Nanobody mutations at the interface with a bacterial carrier domain

The starting design is a 121-residue nanobody (VHH) that sits across loops and neighbouring helices of its target, a bacterial carrier domain-containing protein. All structures and binding effects described here are predicted by computation, and none is an experimental result.

Target sequence: MKTAEALHQAVASALRGIAPEADIDSIDPAASLREQLDLDSFDFLNVLITLQETVGVDIPEADYGRVDSLNALVAYLMAA

Starting nanobody: QVQLQESGGGLVQPGSSLRLSCAASGFDLDDGLMAWVRQAPGKGPEWVSSIMPEYDLTWYATSVKGRFSISRDNPSKTLYLQMNSLRPEDSAVYYCARANPDNTRNPYAYRGQGTQVTVSS

In silico complex, binder last:
């Protein structure tokens, strides 16, 4: 489970439930997910909840502001 | 000191190929996310492609997917962008950049001087 590829696929799966037309391989991984995909706060929260369940890593509420991009999310989850 | 230097641009006809190079120094190329960004006259920057070399992950903007390929050579600390089937709308100054994970609104502030690509008949 601890490969960046596996984590990338987990993020893609979580986004598919909320933004099914998003192509995760065609968005800018360094830019804000919320802005690129036009997600509201509720949608973004659900993505994070899904990732914690899928990956088995807790993301404390205090860290939600630090995981706003694919790049930041993968780095966070790999370090956990 | 981090430095990035792009090269390989030129004037070519539509349908041609070019390979851009980015010489990197002052950091480990495997450490973090690298990208190509382009800017045409009178337009804002447009993200083109990214690579996360540590994990062998790549991304492409929809407008270039299937035509462009990003790669790197770690021993020479060089990032590449292979551009095939070039179109006039690909004309721009191309920059390589290292992404700043702490600034998702302007992640590519650290970039080289750029290399001009002009696609014209």
């Amino acid at each position: 489970m601890k490969t960046a590829e596996a984590l990338h696929q987990a993020v893609a799966s979580a986004l598919r439930g909320i933004a099914p037309e998003a192509d995760i391989d065609s968005i800018d991984p360094a830019a804000s997910l919320r802005e690129q995909l036009d997600l509201d706060s509720f949608d973004f929260l659900n993505v994070l909840i899904t990732l914690q369940e899928t990956v088995g890593v807790d993301i404390p509420e205090a860290d939600y502001g630090r995981v706003d991009s694919l790049n930041a999310l993968v780095a966070y989850l790999m370090a956990a | 000191q981090v430095q990035l230097q792009e090269s390989g641009g030129g004037l070519v006809q539509p349908g041609s190929s070019l390979r851009l190079s980015c010489a990197a120094s002052g950091f480990d190329l495997d450490d973090g996310l690298m990208a190509w960004v382009r800017q045409a006259p009178g337009k804002g920057p447009e993200w083109v492609s990214s690579i996360m070399p540590e994990y062998d992950l790549t991304w492409y903007a929809t407008s270039v997917k299937g035509r462009f390929s990003i790669s790197r050579d770690n021993p020479s600390k060089t990032l590449y962008l292979q551009m095939n089937s070039l179109r006039p709308e690909d004309s721009a100054v191309y920059y390589c950049a290292r992404a700043n994970p702490d600034n998702t609104r302007n992640p590519y502030a650290y970039r080289g001087q750029g290399t001009q690509v002009t696609v014209s008949s």

Residues are numbered sequentially along each chain, not by an antibody scheme. The centre of the site is the target loop from Asp23 to Ser32. From the nanobody's framework, Trp47 lies along target Ser26 to Pro29, the Tyr60 backbone hydrogen-bonds to target Asp25 and Ser26, and Lys65 forms a salt bridge with target Asp23. In CDR1, Leu33 rests against target Pro29, Ala30 and Asn71. CDR2 spans the loop and the helical target residues Ala4, His8, Asn71 and Met78, while CDR3 covers target Asp28, Ala30 to Ser32, Glu35 and Asp68.

Each mutant is built on and compared with the reference, meaning the best design so far, which at first is the starting design.

Mutant 1. Asparagine in place of Met52 gives a better predicted binder. In CDR2, the methionine only leans on target Asn71, whereas asparagine hydrogen-bonds to it. Nanobody Trp59 also gains a hydrogen bond to target His8. Pairing one amide with another probably suits this polar spot better than covering it with a nonpolar chain. The mutant becomes the reference.

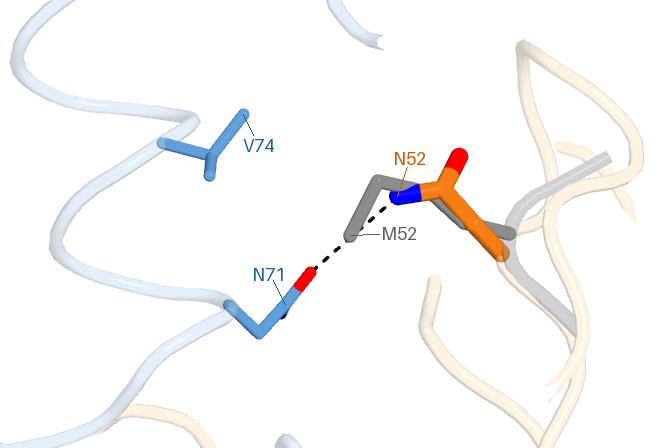
Asparagine (orange) in place of Met52 (gray), with target Asn71 and Val74 in blue. Here and below, any dashes link polar atoms that lie close in one sampled model; some don't hold up in repeat predictions, and the text doesn't count them.

Mutant 2. With tyrosine in place of Trp59, the nanobody is about as good a predicted binder as the reference. At this CDR2 position, either ring hydrogen-bonds to target His8 and lies against His8, Asp25, Pro29 and Leu70. The two appear to do the same job in this setting, and Trp59 stays.

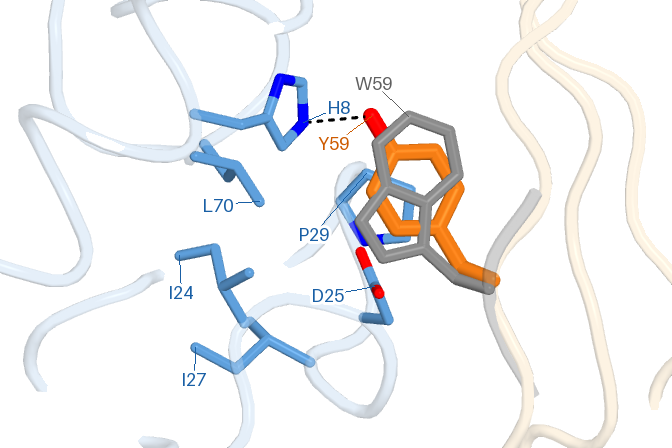
Tyrosine in place of Trp59, beside target His8, Asp25, Pro29 and Leu70.

Mutant 3. Valine in place of Pro53, tyrosine in place of Leu57 and phenylalanine in place of Arg105 together make a better predicted binder. In CDR2, Leu57 only grazes target Ala4, Glu5 and His8, while Tyr57 settles against His8 and Asp25 and hydrogen-bonds to the latter. In CDR3, Phe105 gives up the arginine's salt bridge with target Glu35 but rests on both Glu35 and Ser32. Position 53 has no lasting target contact before or after, and the hydrogen bond from nanobody Trp59 moves from target His8 to the Ile24 backbone. Tyrosine's longer reach is a plausible source of the gain, though this mutant cannot separate the three mutations. All are carried forward.

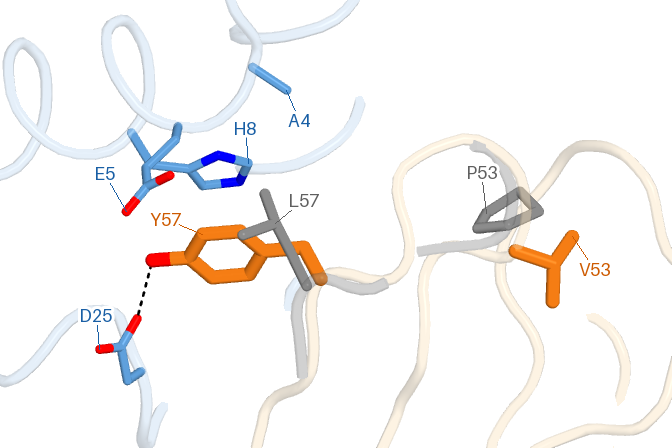
Tyrosine in place of Leu57 and valine in place of Pro53, with target Ala4, Glu5, His8 and Asp25.

Mutant 4. Tyrosine in place of Leu33, lysine in place of Trp59 and valine in place of Thr104 yield a much poorer predicted binder. No reliable placement on the target emerges, so only the old contacts offer clues. Leu33 and Trp59 both touch target Pro29, and Thr104 hydrogen-bonds to target Asp68. Lysine lacks the broad ring and valine lacks the hydroxyl, so either loss could matter. The reference is unchanged.

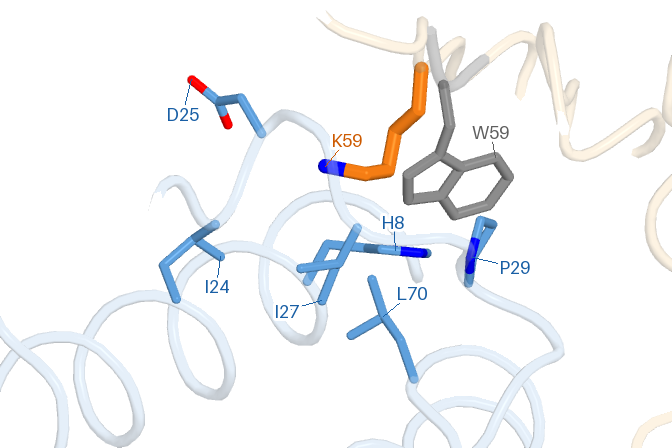
Lysine in place of Trp59, with target His8, Ile24, Asp25, Pro29 and Leu70.

Mutant 5. Combining threonine in place of Phe105, valine in place of Pro107 and arginine in place of Tyr108 makes a far poorer predicted binder. In the reference, these CDR3 residues cover target Asp28, Ala30, Ser32 and Glu35, with Tyr108 hydrogen-bonded to Asp28. How the mutant would sit is uncertain. Removing two rings and a proline may cost both contact surface and loop shape, and none of the mutations is kept.

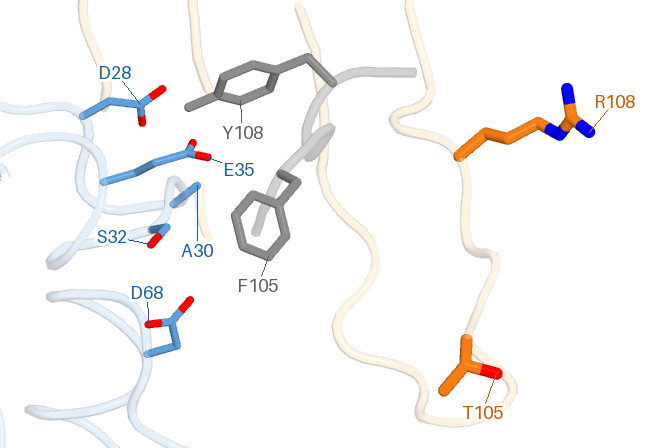
Arginine in place of Tyr108 and threonine in place of Phe105, overlaid on the reference pose near target Asp28, Ala30, Ser32 and Glu35.

Mutant 6. Tyrosine in place of Leu33, on its own, leaves a comparable predicted binder. The CDR1 side chain keeps its contact with target Asn71 but loses Pro29 and Ala30. Nanobody Asn52 and Trp59 lose their hydrogen bonds to the target, while Tyr55 gains one to target His8 and a contact with Glu5. These shifts seem to cancel, and Leu33 is retained. Tyr33 alone is therefore unlikely to explain mutant 4.

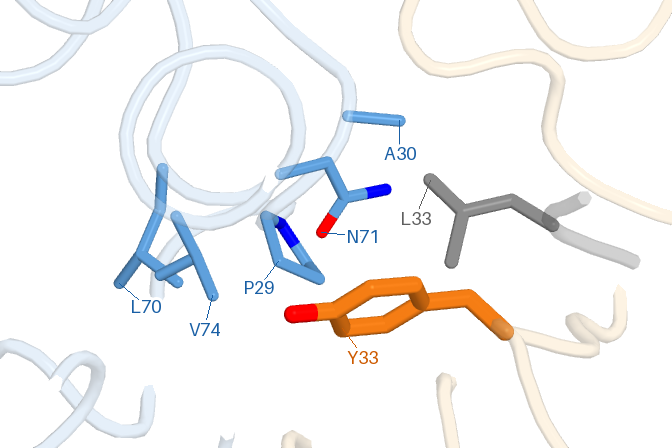
Tyrosine in place of Leu33, next to target Pro29, Ala30 and Asn71.

Mutant 7. With phenylalanine in place of Tyr57, tyrosine in place of Thr104 and phenylalanine in place of Tyr108, the design is a much poorer predicted binder. Each original residue carries a hydroxyl and hydrogen-bonds to a target aspartate: Asp25, Asp68 and Asp28, respectively. The mutations delete two hydroxyls and move the third onto a bulky ring, which could disrupt all three pairings, although there is no dependable model of the complex to confirm it. The reference stands.

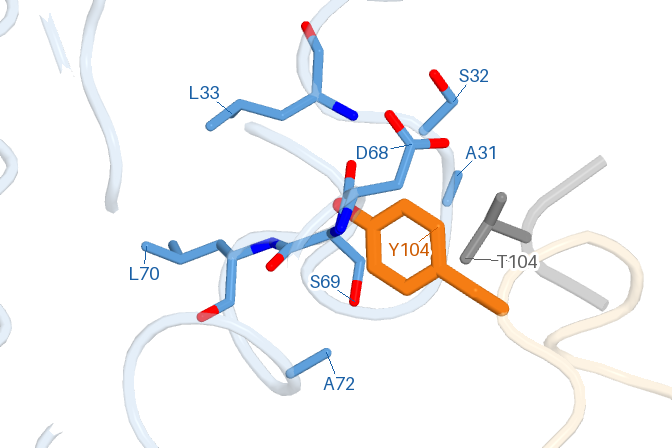
Tyrosine in place of Thr104, superimposed on the reference pose by target Ala31, Ser32 and Asp68.

Mutant 8. Tyrosine in place of Trp59, made this time in the current reference, produces a better predicted binder. Tyr59 stays against target His8, Asp25 and Pro29, gives up Leu70, and hydrogen-bonds to His8 instead of the Ile24 backbone. Nanobody Tyr57 gains contact with target Ala4, while Lys65 loses its hydrogen bond to target Ser26. The same mutation is neutral in mutant 2, where tryptophan already bonds to His8. Here tyrosine restores that bond, and its smaller ring may fit better beside Tyr57. This mutant is the new reference.

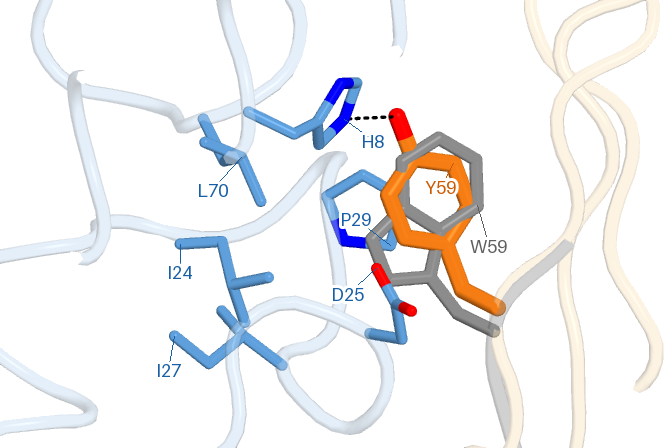
Tyrosine in place of Trp59, among target His8, Ile24, Asp25, Pro29 and Leu70.

Mutant 9. Asparagine in place of Tyr57 results in a far poorer predicted binder. Tyrosine spans target Ala4, Glu5, His8 and Asp25 and hydrogen-bonds to Asp25, whereas asparagine touches only His8. Although able to form hydrogen bonds, it is apparently too short to bridge the helix and the loop. Tyr57 stays.

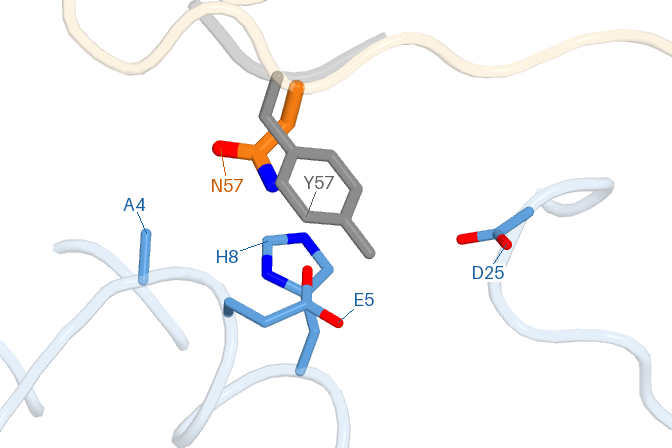
Asparagine in place of Tyr57, facing target Ala4, Glu5, His8 and Asp25.

Mutant 10. The nanobody with lysine in place of Tyr59 is a much poorer predicted binder. It cannot be placed on the target with confidence. A flexible, charged chain is presumably a poor substitute for a ring fitted among target His8, Asp25 and Pro29, even with an acidic residue nearby. The mutation is dropped, and it suggests that Lys59 contributes to the result of mutant 4.

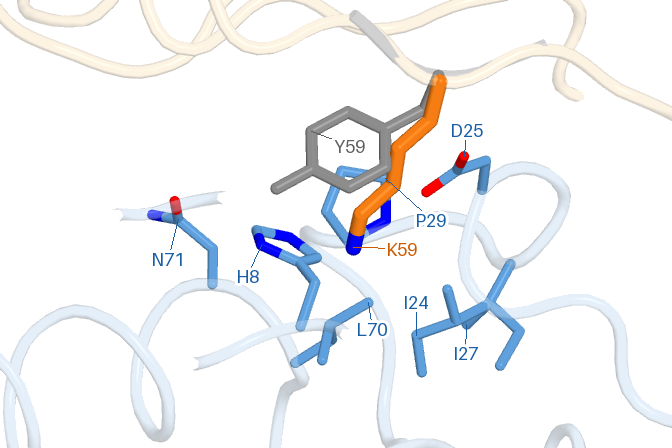
Lysine in place of Tyr59, laid onto the reference pose with target His8, Asp25 and Pro29.

Mutant 11. Asparagine in place of Tyr57, isoleucine in place of Tyr59 and asparagine in place of Tyr108 add up to a far poorer predicted binder. The three tyrosines hydrogen-bond to target Asp25, His8 and Asp28, respectively, and without them no clear binding mode is found. Asn57 is already very costly alone, so the effect of the other two mutations is unknown. None is adopted.

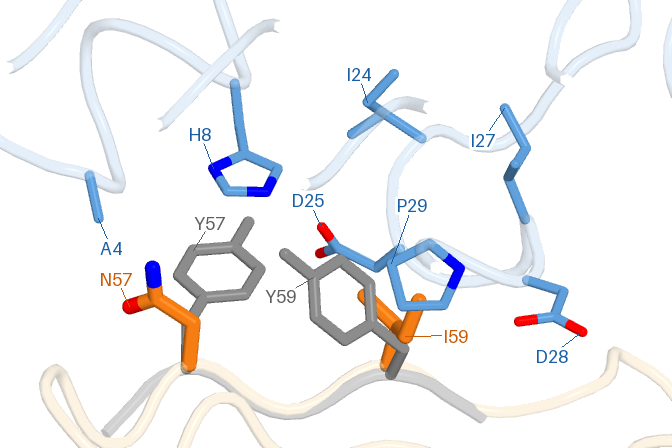
Isoleucine in place of Tyr59 and asparagine in place of Tyr57, overlaid on the reference pose near target Ala4, His8, Asp25 and Pro29.

Mutant 12. Serine in place of Tyr57 makes a poorer predicted binder. It only brushes target Ala4 and His8, and the contacts with Glu5 and Asp25 disappear. A hydroxyl seems to be of little use here without the ring that carries it out to Asp25. The reference keeps its tyrosine.

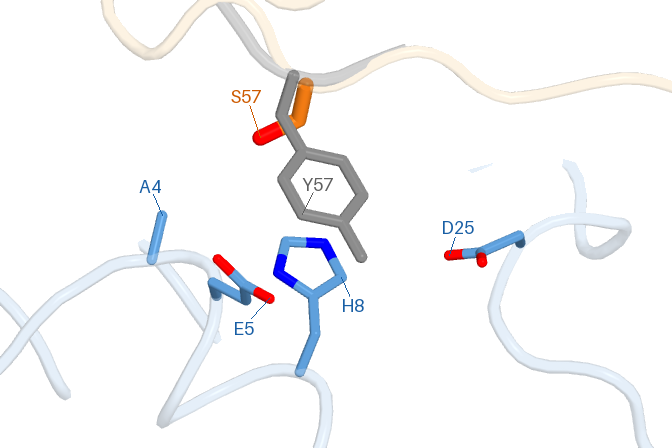
Serine in place of Tyr57, with target Ala4, Glu5, His8 and Asp25.

Mutant 13. With leucine in place of Tyr57, a return to the starting residue, the nanobody is a poorer predicted binder. Leucine makes only glancing contact with target Ala4 and His8 and cannot hydrogen-bond to Asp25. This isolates one mutation from mutant 3 and supports keeping Tyr57, at least alongside Tyr59. The contacts do not explain why leucine and serine cost less than asparagine.

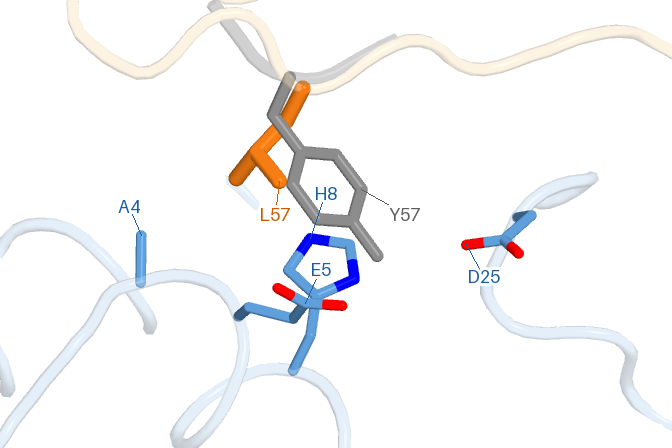
Leucine in place of Tyr57, opposite target Ala4, Glu5, His8 and Asp25.

Mutant 14. Methionine in place of Asn52, leucine in place of Tyr57 and tryptophan in place of Tyr59 restore three starting residues and give a much poorer predicted binder. Hydrogen bonds from these positions to target Asn71, Asp25 and His8 are lost. In exchange, Met52 reaches target Val74, Trp59 regains Leu70 and its bond to the Ile24 backbone, and nanobody Lys65 again bonds to Ser26. The drop exceeds that for Leu57 alone, suggesting that Asn52, Tyr59 or both add to the benefit of Tyr57. The reference is kept.

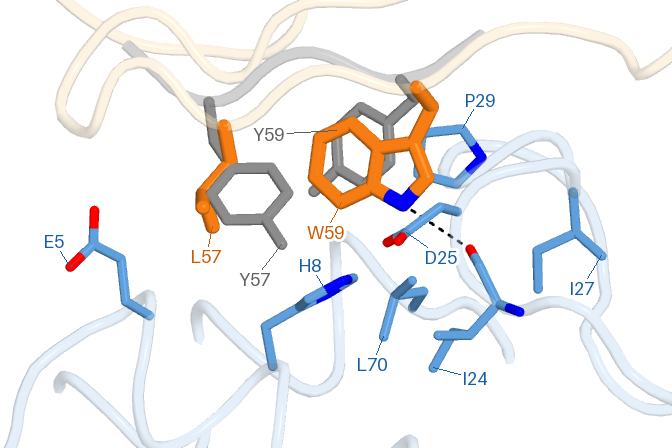
Tryptophan in place of Tyr59 and leucine in place of Tyr57, with target Glu5, His8, Ile24, Asp25 and Pro29.

Mutant 15. Threonine in place of Tyr57, methionine in place of Thr104 and asparagine in place of Phe105 produce a far poorer predicted binder. Thr57 retains just a trace of contact with target His8, and Asn105 scarcely reaches Glu35. Met104 lies against target Asp68 and Ser69, without threonine's hydrogen bonds to Asp68 and the Ser32 backbone. CDR2 and CDR3 thus seem to loosen together, in unknown shares, and the mutations are discarded.

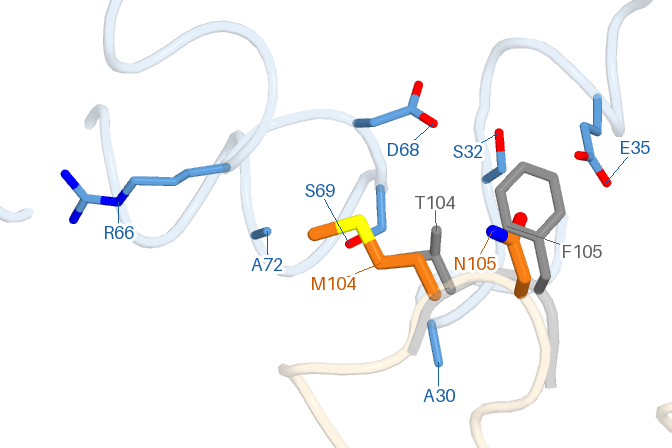
Methionine in place of Thr104 and asparagine in place of Phe105, beside target Ser32, Glu35, Asp68 and Ser69.

Mutant 16. With proline in place of Asn52, glycine in place of Tyr57 and proline in place of Tyr108, the result is a much poorer predicted binder. Its position on the target is unresolved. The side chains that bond to target Asn71, Asp25 and Asp28 are all gone, and proline and glycine may also alter the shapes of CDR2 and CDR3. The reference is unchanged.

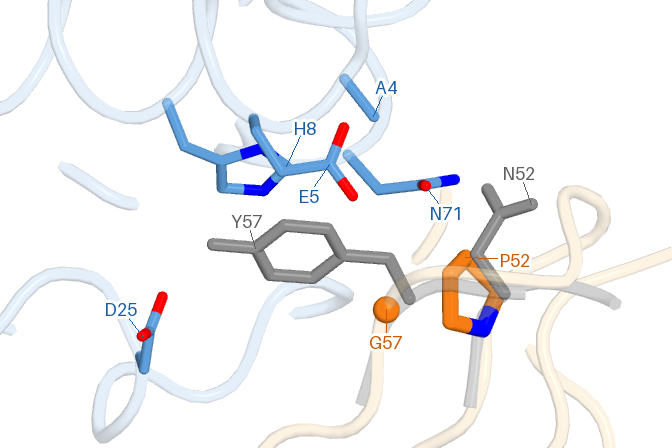
Glycine in place of Tyr57 and proline in place of Asn52, superimposed on the reference pose with target His8, Asp25 and Asn71.

The best design overall is mutant 8, a far better predicted binder than the starting design, with a confidently modelled interface. It carries Asn52, Val53, Tyr57, Tyr59 and Phe105.

Final nanobody: QVQLQESGGGLVQPGSSLRLSCAASGFDLDDGLMAWVRQAPGKGPEWVSSINVEYDYTYYATSVKGRFSISRDNPSKTLYLQMNSLRPEDSAVYYCARANPDNTFNPYAYRGQGTQVTVSS

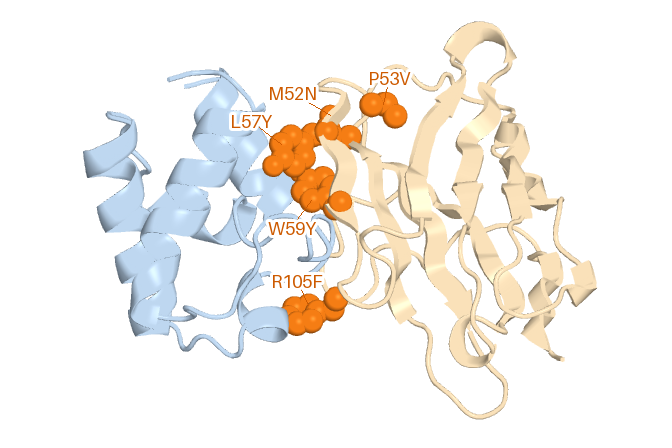
The whole final complex, with the target in pale blue, the nanobody in pale orange and the side chains that differ from the start as orange spheres.

Against this target, the predictions favor side chains that combine close contact with a well-placed hydrogen bond. The clearest preferences are in CDR2: asparagine at 52 for target Asn71, tyrosine at 57 to reach from the Ala4 to His8 helix across to Asp25, and an aromatic ring at 59 against His8 and Pro29. Tyrosine is preferred to tryptophan at 59 in the background containing Tyr57.

In CDR3, the favored design keeps Thr104 bonded to target Ser32 and Asp68, Phe105 over Ser32 and Glu35, Pro107 on Ala30, and Tyr108 bonded to Asp28. These positions, like Val53, are changed only in combinations, so their individual needs are less certain. Framework residues Trp47, Tyr60 and Lys65 hold the target loop in both the starting and final designs, and position 33 accepts leucine or tyrosine.

The predictions disfavor shorter side chains at 57, lysine at 59, and combinations that strip rings or hydroxyls from CDR2 and CDR3. Although the site is rich in acidic residues, nothing here supports adding positive charge, and the favored design meets most of them with neutral hydrogen-bond donors.